# Redesigning an antibody against an archaeal thioredoxin domain

A tyrosine sits beside a proline, bracketed by two cysteines, on the surface of a thioredoxin domain protein from Archaeoglobaceae. It is the landmark of the site approached by the antibody Fv in this study, a site that also includes several loops, short stretches of helix and a methionine on a strand. The structures and outcomes described here all come from computer prediction, and no binding has been measured.

The target sequence: MIKAIVFTSDSCPYCRIFEKIVLNELKRKFPIEFEVVNISKNPDLAEKFNIEIVPTLILVKDGKVIGGFMGFSDLKTAEAAIKKQLKANCYGKCP

The starting antibody: VH: EVQLVESGGGLVQPGGSLRLSCAASGFTFSDYFMHWVRQAPGKGLEWVAGIRPYSGRTYYADSVKGRFTISADTSKNTAYLQMNSLRAEDTAVYYCARRSAEAGKSGLYWGQGTLVTVSS VL: DIQMTQSPSSLSASVGDRVTITCRASQDIDKFLAWYQQKPGKAPKLLISWTNNLQSGVPSRFSGSGSGTDFTLTISSLQPEDFATYYCQQDRGYPYTFGQGTKVEIK

Predicted structure:
């Protein structure tokens, strides 16, 4: 199963914009699980995935990172990146 | 007001040691990555070391690995650079810098610098 | 390590000129590129982060562009206070690396 993990922090106004404007739209368009993780509250998980930029979205399949992006410029760019990465990592129909 | 104030620079002989401090204020220290960058007289910029705020993981330029140690004390909002086995080529102005994790603002914000001179 | 190469190393220009400085990375750094201005005896000042995000208080005559390996800093109309040395820097990965600098001098 493919899952998205989105890393944010409390000291990140841009993360609030990402969550409200971009993430909500991604959740509507892609039938995969999205988990939001605050890096200040979960430093071990942020270290595991070497997260230095927020917002960061990673795609995980069977416990392994298969794609993602760090930061973003706009919604269309984020959608295109996820669509491409989902297609590249699916056999048959994607979720 | 965001401030980074370096201290601890000075004249030291080759093989000696020096500890630099960077006192931070005006921001939530634990939310930012801290770095040291140096500039030899008349030369360009060289990144020296960095520390992640959340895990405390440290990173070093090859030129200083094994000789320099970056650390941070979040209770004092202060980053440190312990410099051991100093060489003449370590002579530089040492800048403390912070970096935001926020993508659009991830560039370095610099302190005023402190001069380290390594000379016999 | 990711090497950053600036061009030119120096240039002479007059007030009002359009100035372009380029920066090339030895490998793909996406948009992880910052520009700094440094005046003699002063610390570097962040002008642009993330390739094209102008920092607060930086005049709009400064702009950045590029992606991947090729990046540009543009000053649309050079002002007297813009005579300085400019550095690019990648923060895609450690070690962070800087270009060798571009000195902008009055003609």
């Amino acid at each position: 199963m493919i899952k998205a993990i989105v890393f944010t922090s409390d000291s990140c106004p841009y993360c609030r914009i990402f969550e409200k404007i971009v993430l909500n739209e991604l959740k509507r368009k892609f039938p995969i699980e999205f988990e939001v993780v605050n890096i200040s509250k979960n430093p071990d998980l942020a270290e595991k995935f070497n997260i230095e930029i927020v917002p960061t979205l990673i795609l995980v399949k069977d416990g392994k990172v298969i794609g993602g992006f760090m930061g973003f410029s706009d919604l269309k760019t984020a959608e295109a990146a996820i669509k491409k990465q989902l297609k590249a990592n699916c056999y048959g129909k994607c979720p | 007001e965001v401030q980074l104030v370096e201290s601890g620079g000075g004249l030291v002989q080759p093989g000696g040691s020096l500890r630099l401090s960077c006192a931070a204020s005006g921001f939530t220290f634990s939310d930012y990555f801290m770095h040291w960058v140096r500039q030899a007289p008349g030369k360009g910029l060289e990144w020296v070391a960095g520390i992640r705020p959340y895990s405390g993981r440290t990173y070093y330029a090859d030129s200083v690995k094994g000789r320099f140690t970056i650390s941070a004390d979040t209770s004092k909002n202060t980053a440190y650079l312990q410099m051991n086995s100093l060489r003449a080529e370590d002579t530089a102005v040492y800048y403390c810098a912070r970096r935001s994790a926020e993508a659009g603002k991830s560039g370095l914000y610099w302190g005023q610098g402190t001069l380290v001179t390594v000379s016999s | 390590d990711i090497q950053m190469t600036q061009s030119p190393s120096s240039l002479s220009a007059s007030v009002g000129d359009r100035v372009t400085i380029t920066c090339r990375a030895s490998q793909d750094i996406d948009k992880f590129l910052a520009w700094y201005q440094q005046k003699p005896g002063k610390a570097p000042k962040l002008l642009i982060s993330w390739t094209n995000n102008l920092q607060s208080g930086v005049p709009s005559r400064f702009s950045g562009s590029g992606s991947g390996t090729d990046f540009t800093l543009t000053i649309s109309s050079l002002q007297p206070e813009d005579f300085a040395t400019y550095y690019c820097q990648q923060d895609r990965g450690y070690p962070y690396t800087f270009g060798q600098g571009t000195k902008v001098e009055i003609k």

Antibody residues are marked HC for the heavy chain or LC for the light chain, and are numbered sequentially along each chain rather than by an antibody numbering scheme. Residues without a chain label belong to the target.

In the starting model, CDR-H3 makes backbone hydrogen bonds with Val54 and reaches Cys12 and Tyr14. The other heavy-chain loops meet Ser11, Ile39, Ser40, Pro43 and the region around Glu47 and Glu52, while the light chain touches Glu52, Ile53 and Met70. Each round tests script-chosen substitutions against the parent sequence, meaning the best design up to that point.

Round 1. The substitutions are HC Tyr54Leu + LC Arg92Ser. HC Tyr54, in CDR-H2, lies against Ile39, Ser40 and Pro43, while LC Arg92, in CDR-L3, only grazes Met70. The variant is predicted to bind less favorably than the parent sequence and is dropped. The prediction cannot place it on the target with confidence, so its contacts are unknown. Losing the broad tyrosine ring is a plausible cause, but the effects of the two changes cannot be separated.

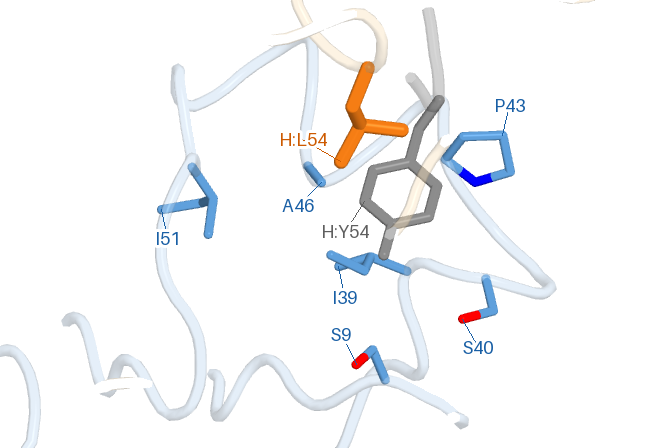
HC Tyr54Leu, with the old side chain in gray, the new one in orange, and target residues including Ile39, Ser40 and Pro43 in blue. Each close-up shows one of several predicted models, with close polar atoms joined by dashes; some don't hold up in repeat predictions, and the text doesn't count them.

Round 2. HC Gly104Met adds a side chain at a CDR-H3 position that has no consistent contact with the target. Given this substitution, the antibody is predicted to bind better, and the variant becomes the parent sequence. The methionine settles against Tyr14, Gly71 and Phe72. Elsewhere, HC Arg52 loses its hydrogen bonds to Asn50 and the Ile51 backbone, and HC Ser55 comes away from Glu47. A flexible, sulfur-containing side chain suits aromatic neighbors, and the newly covered nonpolar surface probably outweighs those losses.

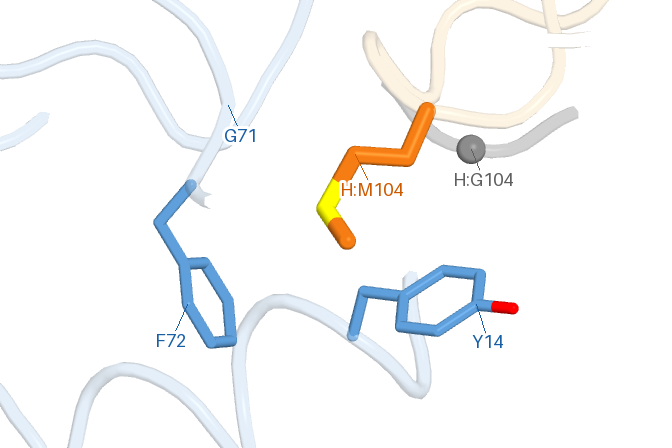
HC Gly104Met beside the target's Tyr14, Gly71 and Phe72.

Round 3. HC Arg52Lys exchanges one positive side chain for another in CDR-H2, where the arginine now only brushes Ile39 and Glu52. The variant's predicted affinity is about the same, so the parent sequence stays. The lysine forms salt bridges with Glu47 and Glu52 and a hydrogen bond to Asn50, and HC Ser55 and LC Tyr94 gain hydrogen bonds too. However, HC Phe33 loses contact with Ile53, HC Arg57 with Asn50, and HC Met104 with Gly71. The gains and losses may simply cancel.

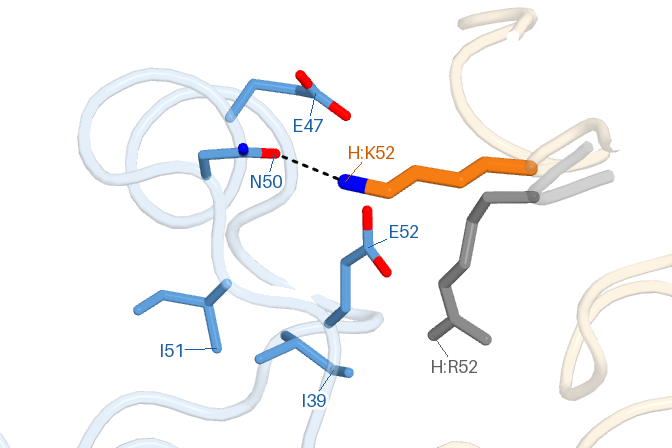
HC Arg52Lys among target residues including Glu47, Asn50 and Glu52.

Round 4. LC Asp30Leu puts a nonpolar side chain in place of a CDR-L1 aspartate that has only a glancing contact with Met70. Relative to the parent sequence, it is predicted to make the antibody a poorer binder, and it is not kept. The leucine finds no lasting partner on the target, and the contacts offer no clear explanation for the decline.

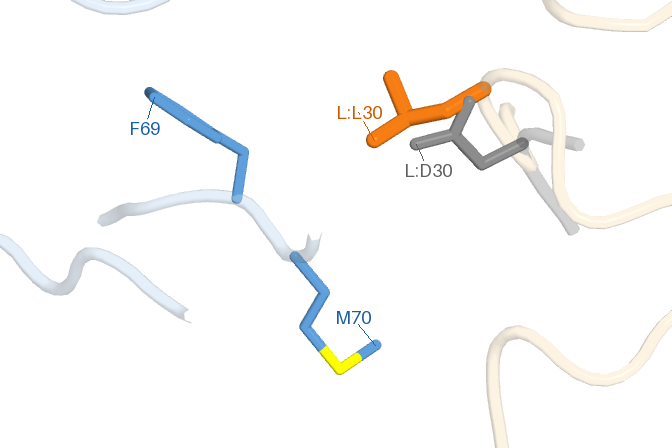
LC Asp30Leu with the target's Phe69 and Met70.

Round 5. LC Phe32Met changes a CDR-L1 ring that rests on Met70. Edited this way, the antibody is expected to bind more strongly, and the substitution joins HC Gly104Met in the parent sequence. The new methionine reaches both Ile53 and Met70, perhaps because a flexible chain follows this nonpolar surface better than a rigid ring. The heavy chain adjusts as well, which may contribute. Among other shifts, HC Arg99 gains a salt bridge with Glu52 and HC Arg52 recovers its bond to the Ile51 backbone, while HC Asp31 loses its hydrogen bond to Ser11.

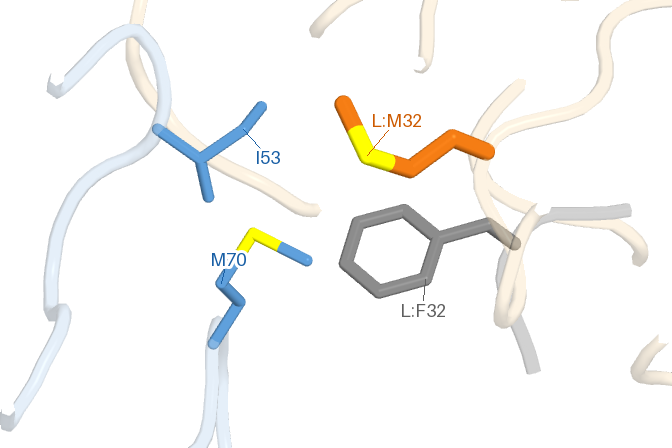
LC Phe32Met next to the target's Ile53 and Met70.

Round 6. HC Tyr54Arg + HC Arg99Lys alters the tyrosine covering Ile39, Ser40 and Pro43 and the CDR-H3 arginine paired with Glu52. In the computed comparison of binding, the advantage goes to the parent sequence, which is retained. HC Arg54 keeps only the Pro43 contact, and HC Lys99 merely skims Ile53, without the salt bridge. Lysine has arginine's charge but less reach, which could explain the broken pairing. Either loss, or both, may account for the result.

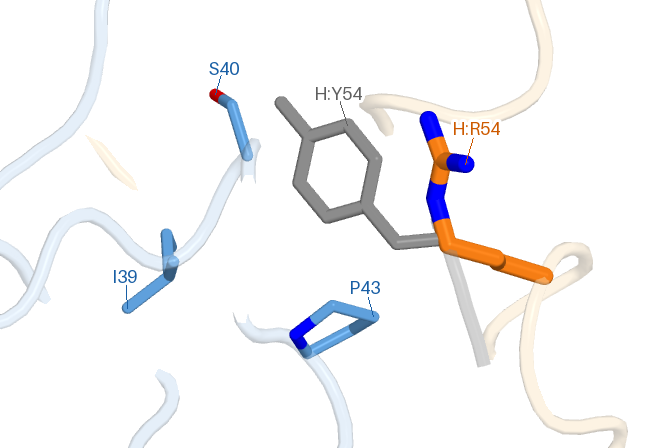
HC Tyr54Arg with the target's Ile39, Ser40 and Pro43.

Round 7. LC Tyr94Phe removes the hydroxyl from a CDR-L3 tyrosine that leans on Glu52 and hydrogen-bonds to it. In the modelled complex, the variant is predicted to bind less favorably than the parent sequence, so the tyrosine stays. Phenylalanine still lies against Glu52 but cannot make the hydrogen bond, and HC Arg52 also loses a salt bridge to that glutamate. HC Asp31 regains its bond to Ser11, apparently too little to compensate. The hydroxyl seems to help organize the polar network around Glu52.

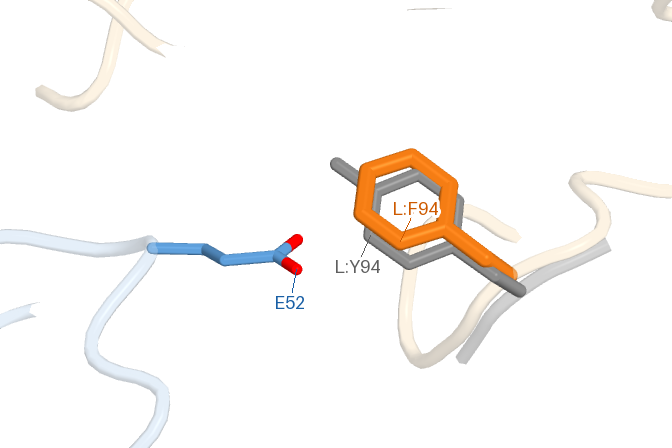
LC Tyr94Phe beside the target's Glu52.

Round 8. Next comes HC Phe33Tyr + HC Arg52Lys. HC Phe33, in CDR-H1, sits against Glu52, while HC Arg52 pairs with that glutamate and bonds to the Ile51 backbone. With both changes, the antibody is predicted to bind better, and both enter the parent sequence. The tyrosine keeps the ring contact and adds a hydrogen bond to the Glu52 backbone, and the lysine bridges Glu47 and Glu52. HC Asp31 engages Ser11, although LC Met32, LC Trp50 and LC Arg92 all release Met70. The lysine alone is neutral in round 3, which hints at a role for the new hydroxyl, but that test uses an earlier parent sequence, so the credit belongs to the pair.

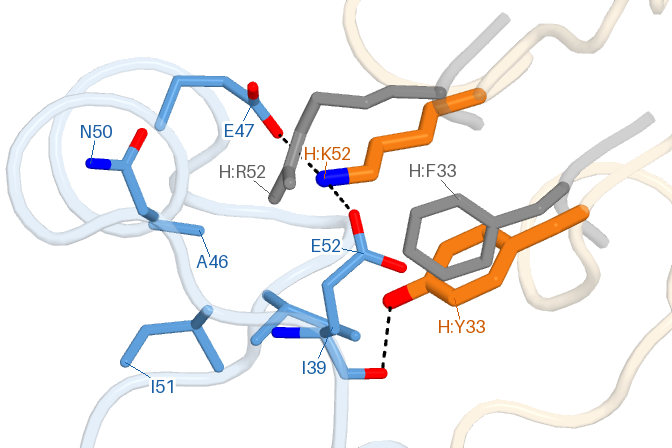
HC Phe33Tyr + HC Arg52Lys with target residues including Glu47, Ile51 and Glu52.

Round 9. LC Asp30Ile returns to the CDR-L1 aspartate at the fringe of Met70. The variant's modelled affinity is roughly maintained, and the parent sequence is unchanged. Isoleucine makes the same faint contact as aspartate, so it probably buries little extra surface. The contacts do not show why it is tolerated here when leucine, in an earlier background, is not.

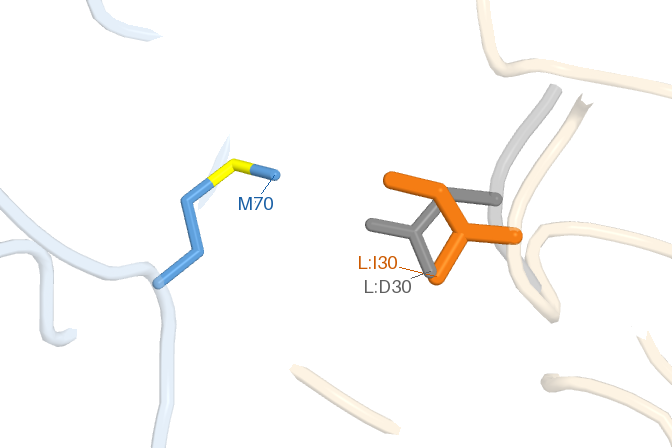
LC Asp30Ile near the target's Met70.

Round 10. HC Tyr54Ser + HC Ala101Leu shrinks the residue lying over Ile39, Ser40 and Pro43 and enlarges a CDR-H3 alanine whose backbone bonds to that of Val54. Compared with the parent sequence, the pair makes a far poorer predicted binder and is discarded. The serine has no stable contact, while the leucine keeps the backbone bond and touches Ile39. Some contacts appear elsewhere, but HC Lys52 loses its salt bridge to Glu52 and CDR-H1 loosens around Ser11. The missing ring, crowding by the leucine, or both could be responsible.

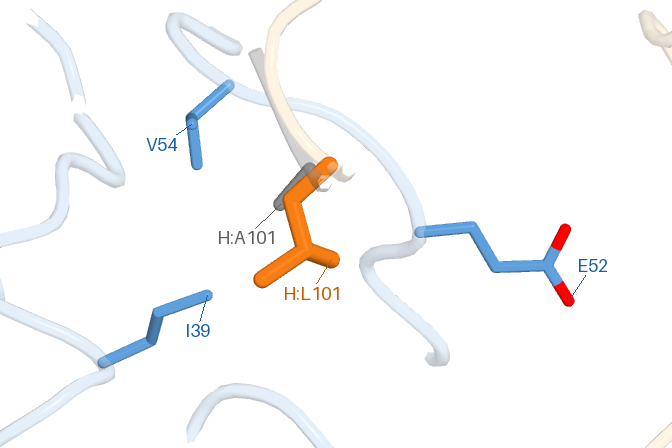
HC Ala101Leu with the target's Ile39, Glu52 and Val54.

Round 11. HC Ala101Trp changes only that alanine, the backbone partner of Val54. With this substitution, the antibody is expected to bind far less strongly, so alanine remains. The tryptophan preserves the backbone bond and presses against Ile39 and Val54, and the light chain regains Met70. Meanwhile, HC Asp31 loses contacts with Ser11 and Ser40. A likely reading is that the bulky ring makes room for itself by shifting the antibody, at a cost its own contacts cannot repay.

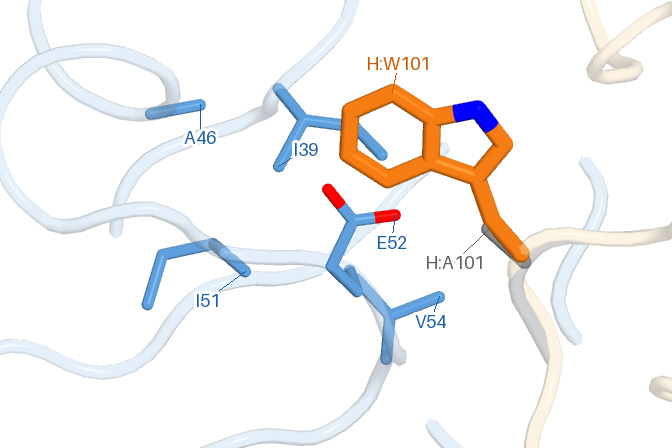
HC Ala101Trp among target residues including Ile39, Ile51 and Val54.

Round 12. LC Lys31Met removes a positive charge from a CDR-L1 position with no persistent target contact. In predicted binding, the variant and the parent sequence are about tied, and the substitution is not adopted. Methionine does not engage the target either, which suggests that this side chain lies outside the working interface.

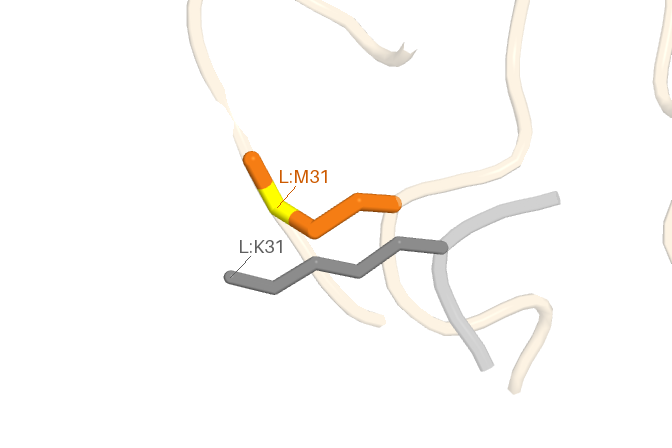
LC Lys31Met, with no target residue close enough to be drawn.

Round 13. LC Asn53Lys adds a positive charge in CDR-L2, where the asparagine has no regular partner on the target. The variant is predicted to bind about as favorably as the parent sequence, which stays in place. The lysine also remains unpaired, and a new contact between LC Trp50 and Met70 brings no evident benefit. The charge is presumably too far from the site's glutamates to help.

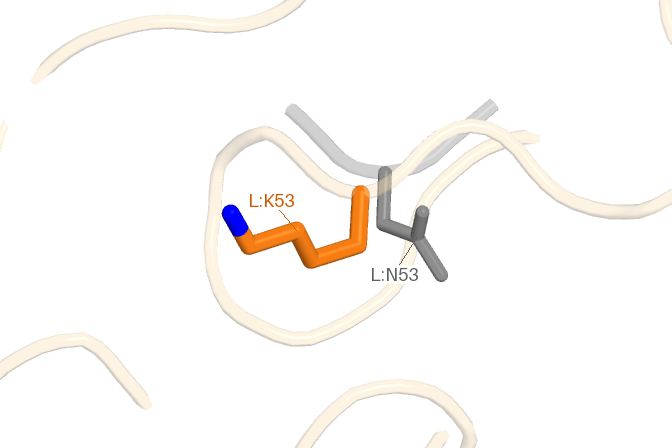
LC Asn53Lys, with no target residue near enough to appear.

Round 14. HC Glu102Val replaces a CDR-H3 glutamate that nestles against Cys12 and Tyr14 and hydrogen-bonds to the Tyr14 backbone. The variant's computed affinity decreases sharply, and it is rejected. Valine retains the Cys12 contact but loses all hold on Tyr14. That tyrosine lies near the start of a helix, where exposed backbone NH groups welcome a carboxylate. A short, nonpolar side chain cannot accept such a bond, which probably explains much of the loss.

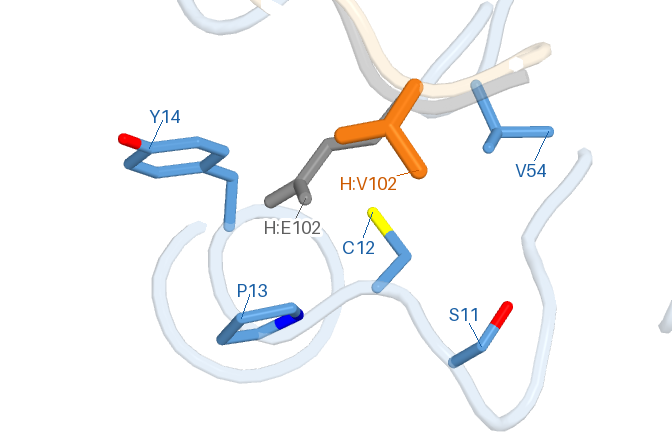
HC Glu102Val with target residues including Cys12, Pro13 and Tyr14.

Round 15. HC Tyr33Arg + HC Ala103Phe changes the tyrosine that rests on Glu52 and bonds to its backbone, along with the other CDR-H3 alanine paired with the Val54 backbone. Relative to the parent sequence, the result is predicted to be a much poorer binder, and neither change is kept. On their own, the new contacts look attractive: the arginine adds a salt bridge to Glu52, and the phenylalanine reaches Ile53 and Gly71 with its backbone bond intact. Yet HC Arg99 and LC Tyr94 lose their bonds to Glu52, and LC Trp50 leaves Ile53. The new side chains may be displacing established partners, though this round cannot assign the loss to either one.

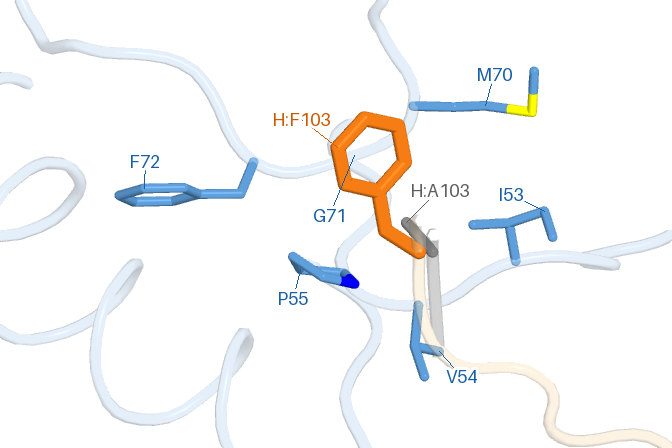
HC Ala103Phe with target residues including Ile53, Val54 and Gly71.

Round 16. HC Tyr33Ala trims away the ring that lies on Glu52 and the hydroxyl that bonds to its backbone. Given this substitution, the antibody is predicted to bind worse, so the tyrosine is retained. Alanine makes no sustained contact, and HC Tyr54 slips off Pro43. HC Ser55, HC Tyr59 and HC Arg99 pick up new interactions, but these apparently cannot replace what the tyrosine supplies at Glu52.

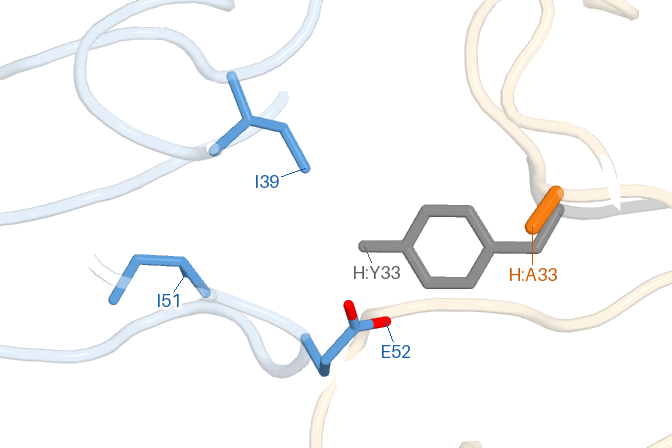
HC Tyr33Ala with the target's Ile39, Ile51 and Glu52.

Round 17. HC Ala101Lys puts a long, charged side chain on a residue that meets the target through its backbone bond with Val54. So edited, the antibody is expected to bind much less strongly, and the parent sequence stands. The lysine keeps that bond, touches Ile39 and forms a salt bridge with Glu47, but HC Asp31 and HC Tyr32 lose contacts with Ser11. The leucine and tryptophan variants loosen the same region, which suggests that the problem at this position is size, whatever the chemistry.

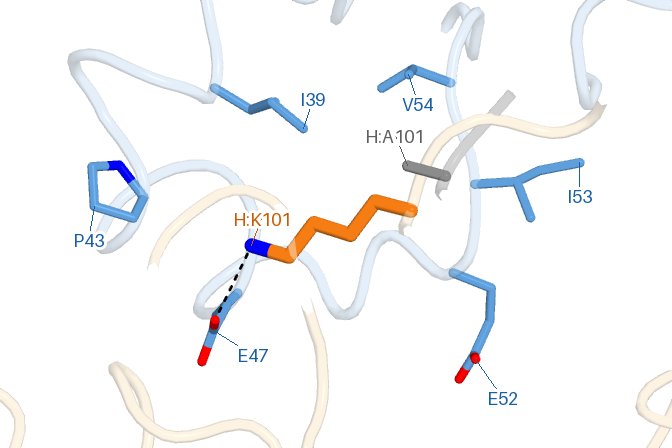
HC Ala101Lys among target residues including Ile39, Glu47 and Val54.

The best design is the one from round 8. It carries HC Phe33Tyr + HC Arg52Lys + HC Gly104Met + LC Phe32Met, has a confidently modelled interface, and is predicted to bind far better than the starting antibody.

The final sequence: VH: EVQLVESGGGLVQPGGSLRLSCAASGFTFSDYYMHWVRQAPGKGLEWVAGIKPYSGRTYYADSVKGRFTISADTSKNTAYLQMNSLRAEDTAVYYCARRSAEAMKSGLYWGQGTLVTVSS VL: DIQMTQSPSSLSASVGDRVTITCRASQDIDKMLAWYQQKPGKAPKLLISWTNNLQSGVPSRFSGSGSGTDFTLTISSLQPEDFATYYCQQDRGYPYTFGQGTKVEIK

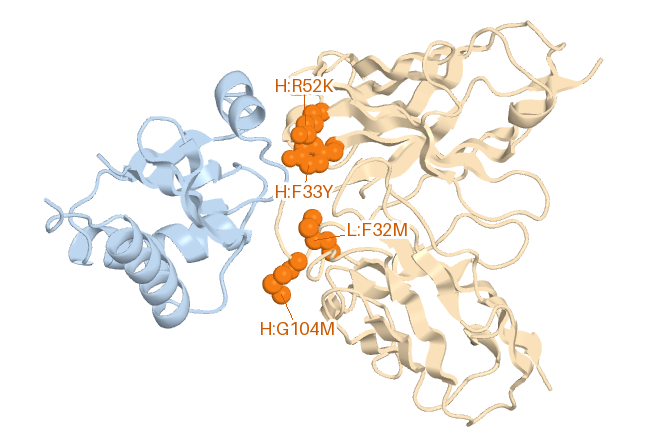
The whole final complex, with the target in pale blue, the antibody in pale orange, and the side chains that differ from the start as orange spheres.

For this target, the predictions favor a CDR-H3 that lies close along the Val54 backbone. That calls for a small residue like HC Ala101, and probably HC Ala103 too, although the latter is changed only as part of a pair. Between them, HC Glu102 should keep its carboxylate for the Tyr14 backbone, while a flexible nonpolar residue like HC Met104 covers Tyr14 itself.

Around the acidic patch, they favor well-placed positive charges and hydroxyl-bearing rings. HC Lys52 spans Glu47 and Glu52, HC Arg57 pairs with Glu47, and HC Arg99, HC Tyr33 and LC Tyr94 converge on Glu52. On the flanks, LC Met32 suits Ile53, and HC Tyr54 appears worth keeping over Ile39, Ser40 and Pro43, though each of its replacements comes with a second substitution.

The predictions argue against adding bulk at HC Ala101, or stripping away the groups that hydrogen-bond to Tyr14 and Glu52. They show no gain from the substitutions tried at LC Asp30, LC Lys31 and LC Asn53, on or beyond the rim of the site. Even a new salt bridge or nonpolar contact has to be weighed against the interactions it displaces.